Student: Which surface does this antibody Fv cover on its target, a copper amine oxidase N-terminal domain-containing protein from Paenibacillus?

Tutor: A patch of strands and loops, with a helix contributing an arginine. Structures and outcomes here are all computed, not measured.

Student: The target sequence is: MNGNKLSVSSEPLIYQNTNLVPLREIAEGLGATLNYDNNSGTIGVTKGNSKMTLTIGSKIVFYNGSSETVSAAPKVIKGVTYVPAQVFARGLGAGIELDSIITL

The starting binder is: VH: EVQLVESGGGVVQPGGSLRLSCVASGFTFSNFEMNWVRQAPGKGLEWVAFVTIDDGITYYAESVRGRFTISRDDSKNTVFLQMDSLRPEDTAIYYCAKPTYEEVDSRVSPYLAHWGQGTLVTVSS VL: QSALTQPASVSGSPGQSITISCTGTTSDIGDYDYVSWYQQHPGKAPKAIIFDNHLRSSGISNRFSGSKFGNTASLTISGLQAEDEADYYCAADRDGDTWLFGGGTKVTVL

A model of the two together, with the target as the first chain:
Amino acid sequence: MNGNKLSVSSEPLIYQNTNLVPLREIAEGLGATLNYDNNSGTIGVTKGNSKMTLTIGSKIVFYNGSSETVSAAPKVIKGVTYVPAQVFARGLGAGIELDSIITL
Amino acid sequence: EVQLVESGGGVVQPGGSLRLSCVASGFTFSNFEMNWVRQAPGKGLEWVAFVTIDDGITYYAESVRGRFTISRDDSKNTVFLQMDSLRPEDTAIYYCAKPTYEEVDSRVSPYLAHWGQGTLVTVSS
Amino acid sequence: QSALTQPASVSGSPGQSITISCTGTTSDIGDYDYVSWYQQHPGKAPKAIIFDNHLRSSGISNRFSGSKFGNTASLTISGLQAEDEADYYCAADRDGDTWLFGGGTKVTVL
Repeated sequence: MNGNKLSVSSEPLIYQNTNLVPLREIAEGLGATLNYDNNSGTIGVTKGNSKMTLTIGSKIVFYNGSSETVSAAPKVIKGVTYVPAQVFARGLGAGIELDSIITL
Repeated sequence: EVQLVESGGGVVQPGGSLRLSCVASGFTFSNFEMNWVRQAPGKGLEWVAFVTIDDGITYYAESVRGRFTISRDDSKNTVFLQMDSLRPEDTAIYYCAKPTYEEVDSRVSPYLAHWGQGTLVTVSS
Repeated sequence: QSALTQPASVSGSPGQSITISCTGTTSDIGDYDYVSWYQQHPGKAPKAIIFDNHLRSSGISNRFSGSKFGNTASLTISGLQAEDEADYYCAADRDGDTWLFGGGTKVTVL
């Protein structure tokens, strides 16, 4: 589990029976970098040797050439990209508890 | 070049059915959500339907919910609109539209970047 | 279905500037909502001209500018030309899965 607590400015929300969390705030707090490809509609998230690729509106997430079907598709709401928290565990090797993300 | 070509419009009687198609090219179709937007003669634009990439989620305007079904076939780069129980008020030009998500600073801004030329549906006796 | 509010028509003489308003509720067009604008000539498909409240789409003349202040977005056309005579629509997405359009504004060049 990543030992650092993250403070997020955007509240989690429920979509498709899934708690979604803000991608940028959490990924950057975990030391990852993001690359939005506006033409392909994909989001690359990289930390060290770990890479994941998300597509807004698709439940299919790629992890270094393998894939997973997640419970909800990435979604943009009011300028913020939201994703299922599960992508961070597999994609970046981080354990994330929703209440741990919010606590001071 | 992004292209969207609608087809399948025509004249039908009330209660009839039509299936519209929109064939896409010039982009990775399987990476984009798709929309149908209609325009009745002499009227404004009305959003009709939305489909996500994996066919898991669809949304409809209240005026068409339960009568229209949006679907997609990524192997054919095509989005469909099945229109059943058609009414005279469904008479319109039907456009398919492709969104784009632009990152501006730290935010993401969506808009309907590309539109087809439309296909006319006329529902009359 | 509710719409964003636009004036039905706006007119101007060649070379003048005109402004089209687009007003909605805070939930539809508030501080964190981003407006796009579409131009539609008669018999043609809509064309995106402005996104993110103020950024021009590729190939759009700098005579077109956009802004948003409170719950009102504005499209300004400076140096009005005959080819600007068209219908103009504002739009915003609602929660990333639906779209809300304005009622449209007919621009007439006198």

Tutor: Numbering runs sequentially along each chain. H: and L: mark the binder's heavy and light chains, and target residues have no prefix. The baseline is the best design so far.

Student: Does H:I53N/H:S106Y/H:V108Y weaken or strengthen the grip? H:I53 lies against G57 and S58, and H:S106 grazes R24 and G79. H:V108 touches Y36 and V76 and hydrogen-bonds to G79, backbone to backbone.

Tutor: It greatly weakens the predicted grip. No reliable pose emerges; two bulky tyrosines may crowd the CDR-H3 loop.

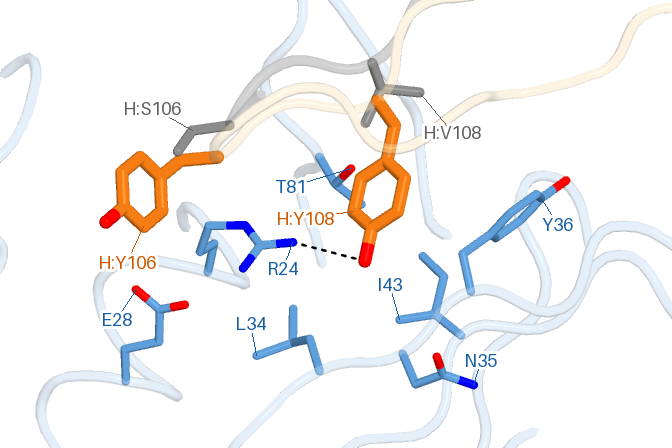
H:V108Y and H:S106Y near R24, Y36 and T81, with old side chains gray, new ones orange and target residues blue. Each close-up shows one of several predicted models, with close polar atoms joined by dashes; a bond that most other predictions lack is treated as absent in the text.

Student: Does H:N31S/H:E33D/H:E103Q make the binder stickier? H:N31 hydrogen-bonds to the S40 backbone, H:E33 brushes I56 and G57, and H:E103 salt-bridges R24.

Tutor: No, it is predicted to be far less sticky, with no dependable pose. Neutral glutamine cannot form that salt bridge, which may contribute.

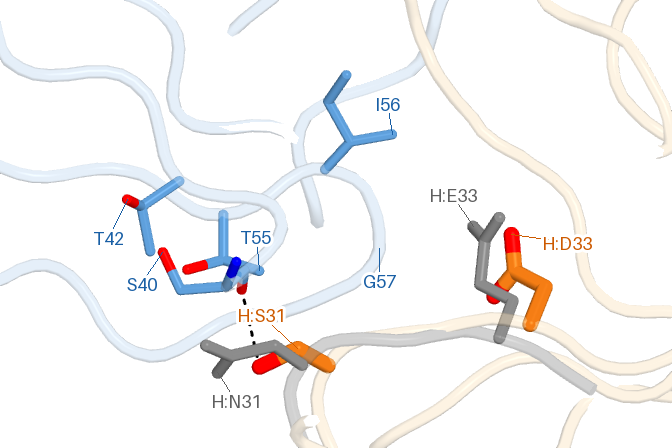
H:N31S and H:E33D near S40, T55 and G57.

Student: How does H:F32N/H:D54W/H:V108T affect affinity? H:F32 covers S40 and G41, H:D54 hydrogen-bonds to the K59 backbone, and H:V108 meets Y36 and V76.

Tutor: Predicted affinity drops sharply. The pose is uncertain, but making two nonpolar contacts polar could be costly.

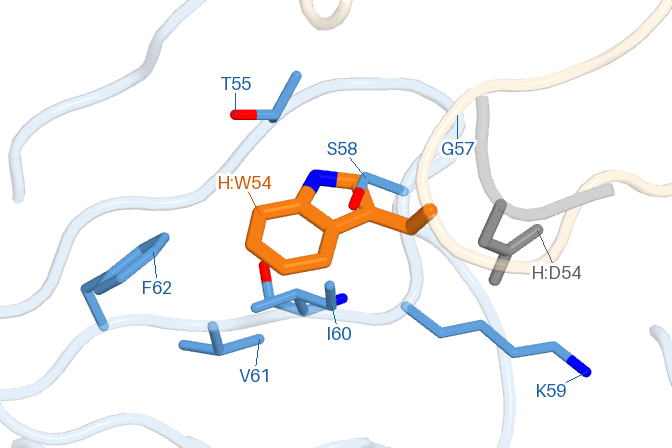
H:D54W near S58, K59 and I60, laid onto the baseline's pose.

Student: What does H:E33D/H:Y101E/H:R107A do to the complex's strength? H:E33 skims I56 and G57, H:Y101 rests on I56 and V76, and H:R107 on G79.

Tutor: The modelled complex is much weaker and has no settled pose. Charged glutamate probably suits those hydrophobic neighbours poorly.

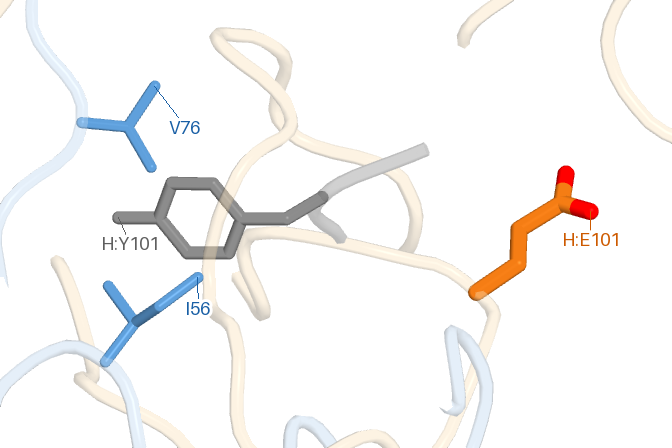
H:Y101E beside I56 and V76, laid onto the baseline's pose.

Student: Does H:I53P/H:D105G/L:Y34F loosen or tighten the grip? H:I53 has a backbone hydrogen bond to G57, H:D105 has no lasting contact, and L:Y34 grazes K78 and G79.

Tutor: It tightens the predicted grip, so this mutant becomes the baseline. H:P53 loses that bond but still touches G57, H:T52 joins it, and H:D54 moves from K59 to I60. H:G105 brushes R24, while L:F34 settles against K78. Proline may usefully stiffen CDR-H2, though the credit cannot be divided.

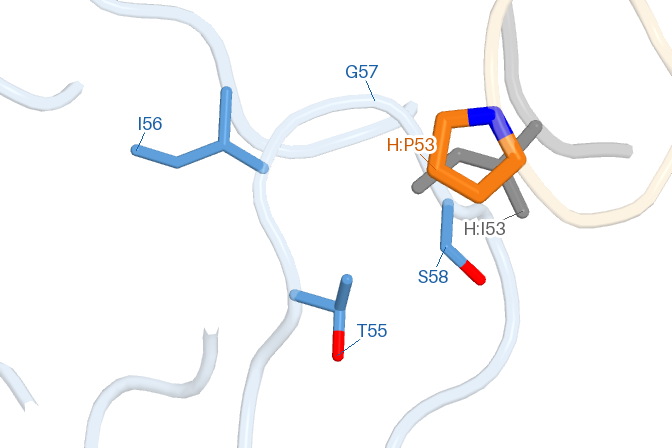
H:I53P beside G57 and S58.

Student: Is H:I57Q/H:Y59N/L:Y32D stickier? H:I57 skims K59, H:Y59 hydrogen-bonds to Y15, and L:Y32 leans on K78.

Tutor: Yes, stickier in the prediction, and all three edits carry forward. The Y15 bond goes, but H:Q57 hydrogen-bonds to Q16. L:D32 stays against K78, whose positive charge may favor it.

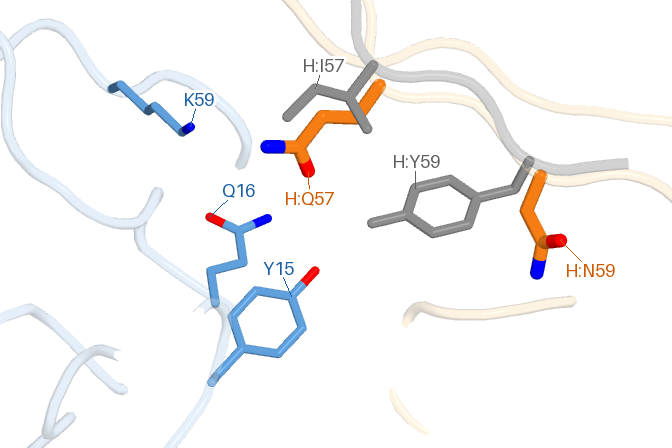
H:I57Q and H:Y59N near Y15, Q16 and K59.

Student: What is the effect of H:F27S/H:D54E/H:Y101L on affinity? H:F27 brushes N39, H:D54 hydrogen-bonds to S58 and touches I60, and H:Y101 covers I56 and V76.

Tutor: Computed affinity falls steeply. The binder shifts, taking H:E54 to L13, I77 and K78, and H:L101 to I14 and N19. A new salt bridge to K78 apparently cannot replace the original fit.

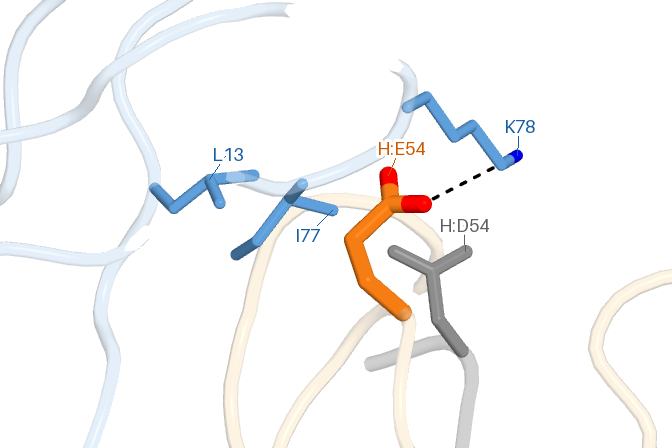
H:D54E near L13, I77 and K78, with the old binder laid onto the new pose.

Student: What does H:T28Q/H:N31Y/H:F32V do to the complex? All three old residues touch S40, H:N31 through a hydrogen bond, and the latter two also meet G41.

Tutor: It weakens the modelled complex. H:Q28 lets go, H:Y31 makes only glancing contact, and H:V32 keeps just S40. CDR-H1 seems to fit this loop less closely, despite new bonds elsewhere to N38 and N39.

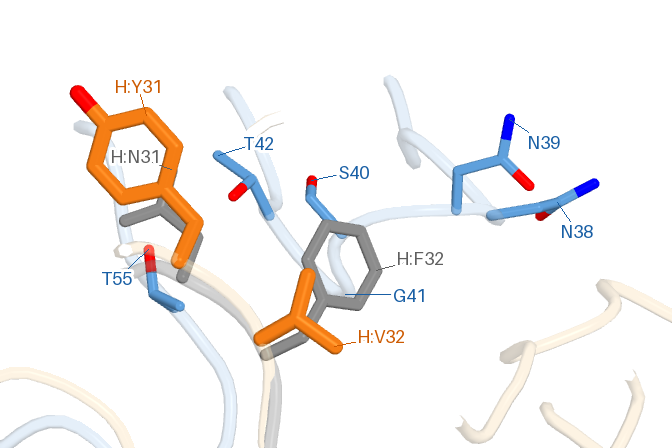
H:N31Y and H:F32V near S40, G41 and T55.

Student: Does H:Y101F/H:S106W/H:R107E strengthen or weaken the grip? H:Y101 sits on I56 and V76, H:S106's backbone hydrogen-bonds to R24, and H:R107 touches G79.

Tutor: The predicted grip is far weaker, and the pose moves. H:F101 keeps both partners, but H:W106 and H:E107 only graze the target, so the fault may lie with them.

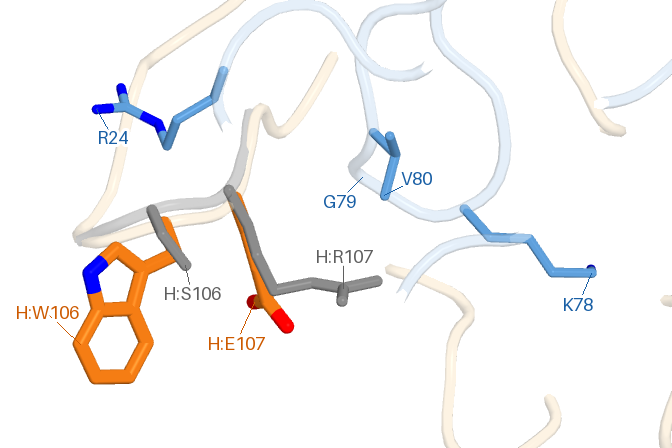
H:S106W and H:R107E near R24 and G79.

Student: Does H:E103D/H:S109I/L:I29L add stickiness? H:E103 pairs with R24 and touches Y36; the others make no steady contact.

Tutor: Yes, it is predicted to be stickier and becomes the baseline. The shorter H:D103 keeps both partners, and H:I109 and L:L29 stay off the target. H:F32 gains N39 while H:S106 loses its R24 bond, so the contacts leave the improvement largely unexplained.

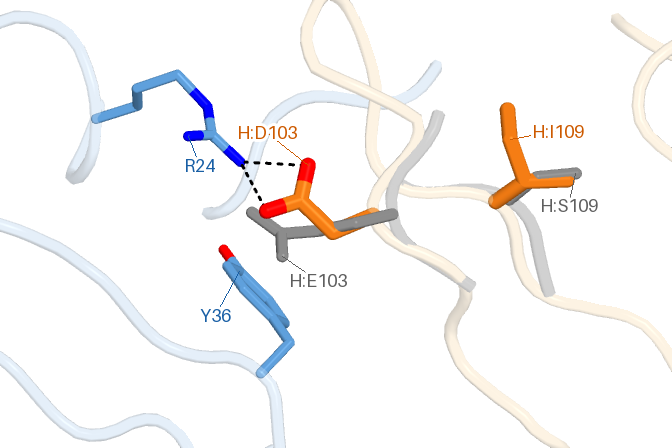
H:E103D and H:S109I, shown with R24 and Y36.

Student: How does affinity respond to H:Q57V/H:I109G/H:A113G? H:Q57 now just brushes Q16, and the others have no lasting contact.

Tutor: Expected affinity decreases greatly. H:V57 leaves Q16, H:G109 grazes G79, and Y36 trades H:D103 and H:V108 for H:Y101 and H:V104. Two more glycines may make CDR-H3 too flexible.

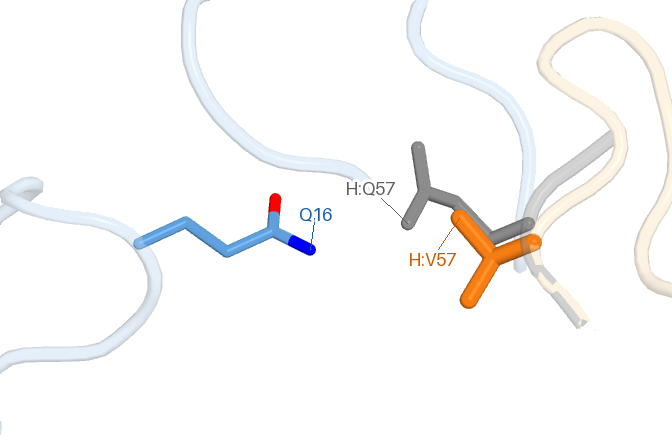
H:Q57V near Q16.

Student: What does H:P53L/H:V108G/L:F34T do to the complex's strength? H:P53 touches G57, H:V108 meets Y36 and bonds to G79, and L:F34 covers K78 and G79.

Tutor: The computed complex is far weaker. H:L53 reaches G57 and S58, but H:G108 keeps only its backbone bond and L:T34 loses contact. The missing nonpolar surface is a plausible cause.

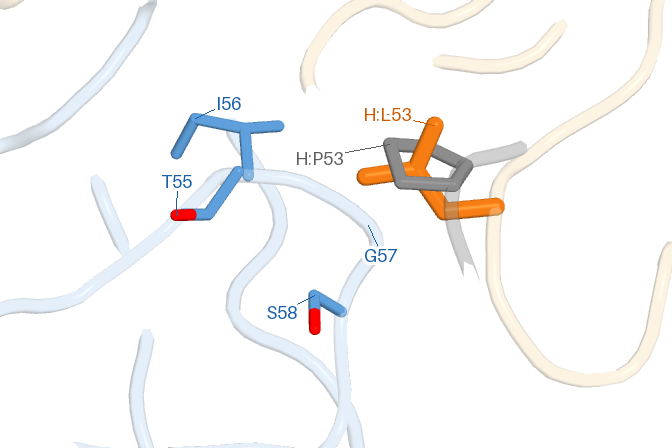
H:P53L beside G57 and S58.

Student: Does H:T52S/H:D54G/H:T100D weaken or strengthen the grip? H:T52 touches G57, H:D54 holds S58 and I60, and H:T100 meets N38.

Tutor: Neither: the predicted grip is essentially unchanged, and the baseline stays. H:S52 eases off G57, H:D100 keeps N38, and L:D95 loses its salt bridge to K78. New backbone bonds from H:G54 and H:D55 to G57 may compensate.

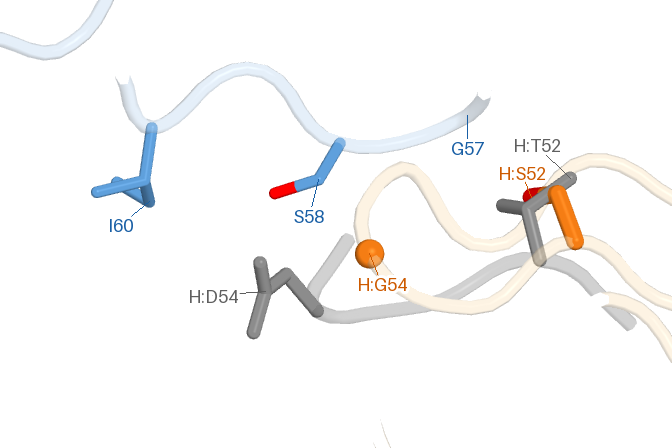
H:D54G and H:T52S near G57, S58 and I60.

Student: Is H:R107Y/L:F34D/L:D95S any stickier? H:R107 touches G79, L:F34 rests on K78 and G79, and L:D95 touches I77 and salt-bridges K78.

Tutor: No, far less sticky by prediction. H:Y107 keeps G79, L:D34 disengages, and L:S95 makes a backbone hydrogen bond to K75. Losing both a ring and a charge partner for K78 probably hurts.

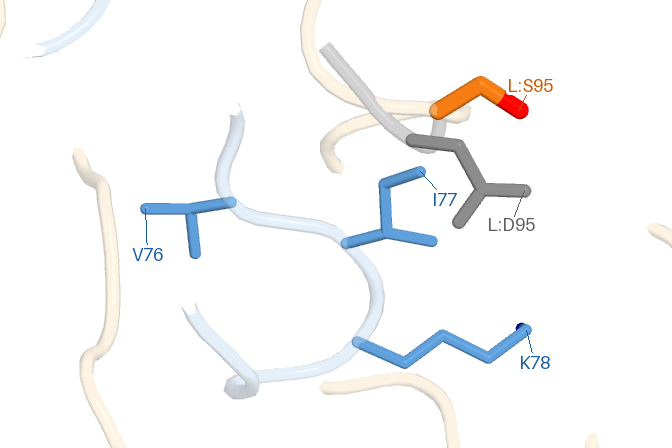
L:D95S near V76, I77 and K78.

Student: How does H:N31A/H:Y101M/L:G96W affect affinity? H:N31 bonds to S40, H:Y101 covers I56 and V76, and L:G96 skims K75 and V76.

Tutor: Predicted affinity is much lower. H:A31 loses the hydrogen bond, and H:M101 turns to Y36, which H:D103 and H:V108 leave. L:W96 reaches L13, Y15, K75 and I77, seemingly without making up for those losses.

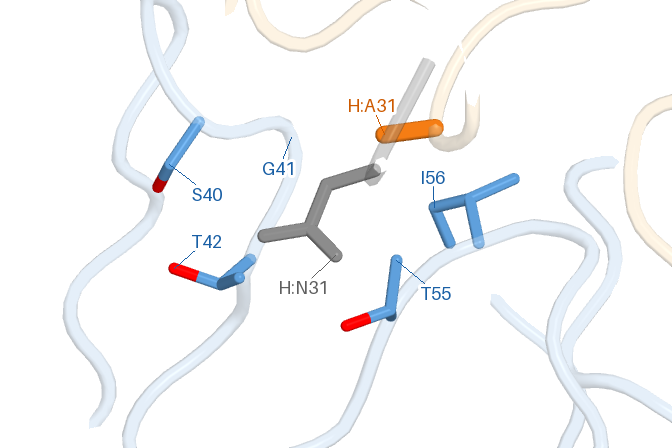
H:N31A near S40, G41 and T55.

Student: What does H:Y101Q/H:D103W/H:V108N do to the complex? H:Y101 lies on I56 and V76, H:D103 pairs with R24, and H:V108 meets Y36 and G79.

Tutor: It greatly weakens the modelled complex. H:Q101 moves to Y36, and H:W103 lies against R24, L34 and Y36 without a salt bridge. H:N108 hydrogen-bonds to T81, which probably cannot repay the lost charge pair and hydrophobic packing.

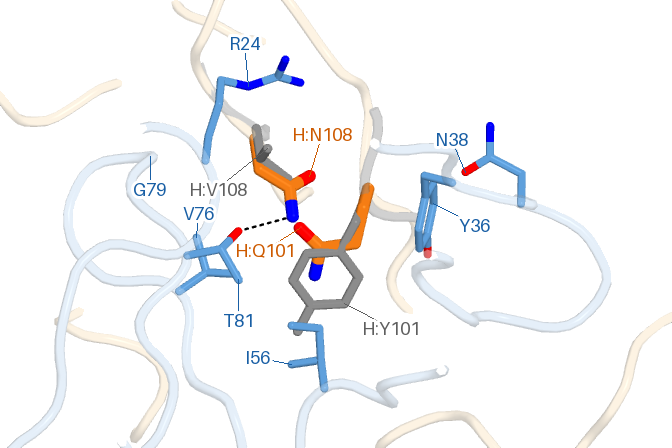
H:V108N and H:Y101Q near Y36, V76 and T81.

Student: Does H:T28I/H:F32T/L:F34A tighten or loosen the grip? H:T28 touches S40, H:F32 spans N39 to G41, and L:F34 covers K78 and G79.

Tutor: It loosens the predicted grip. H:I28 and H:T32 only skim their loop, L:A34 loses contact, and H:N31's bond to S40 goes. Small side chains likely cannot fill the space the rings occupy.

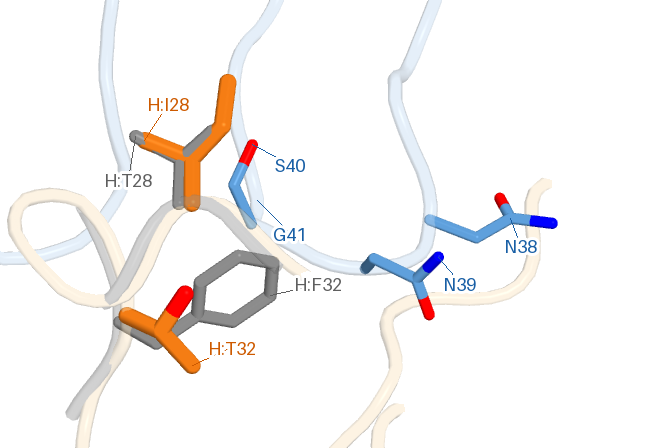
H:F32T and H:T28I near N39, S40 and G41.

Student: Which design is best overall?

Tutor: The mutant combining H:I53P/H:D105G/L:Y34F, H:I57Q/H:Y59N/L:Y32D and H:E103D/H:S109I/L:I29L. Its predicted binding is far better than the starting binder's, with a confidently modelled interface.

Its sequence is: VH: EVQLVESGGGVVQPGGSLRLSCVASGFTFSNFEMNWVRQAPGKGLEWVAFVTPDDGQTNYAESVRGRFTISRDDSKNTVFLQMDSLRPEDTAIYYCAKPTYEDVGSRVIPYLAHWGQGTLVTVSS VL: QSALTQPASVSGSPGQSITISCTGTTSDLGDDDFVSWYQQHPGKAPKAIIFDNHLRSSGISNRFSGSKFGNTASLTISGLQAEDEADYYCAADRDGDTWLFGGGTKVTVL

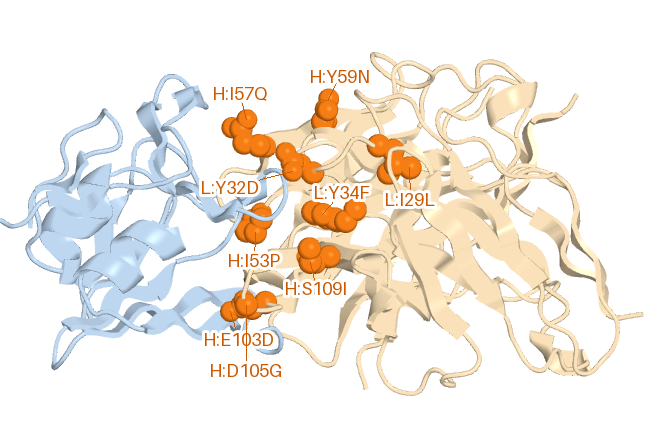
The final complex, with the target pale blue, the binder pale orange and side chains that differ from the start as orange spheres.

Student: What does this target want from a binder?

Tutor: Every mutant combines edits, so each preference is an inference. The predictions favor acids facing the target's positive charges: H:D103 at R24, L:D33 and L:D95 at K78, and L:D97 at K75. They favor aromatic rings at H:F32 over N39 to G41, H:Y101 over I56 and V76, and L:F34 over K78 and G79.

They also favor a compact hydrophobic H:V108 against Y36, the hydrogen bond from H:N31 to S40, and proline at H:53 beside G57. H:54 tolerates aspartate or, alongside other edits, glycine.

They disfavor shrinking those rings, removing the charge pairs, adding bulk at H:54 or H:106, and putting glycine at H:108, H:109 or H:113. New contacts seldom appear to make up for displacing the established ones.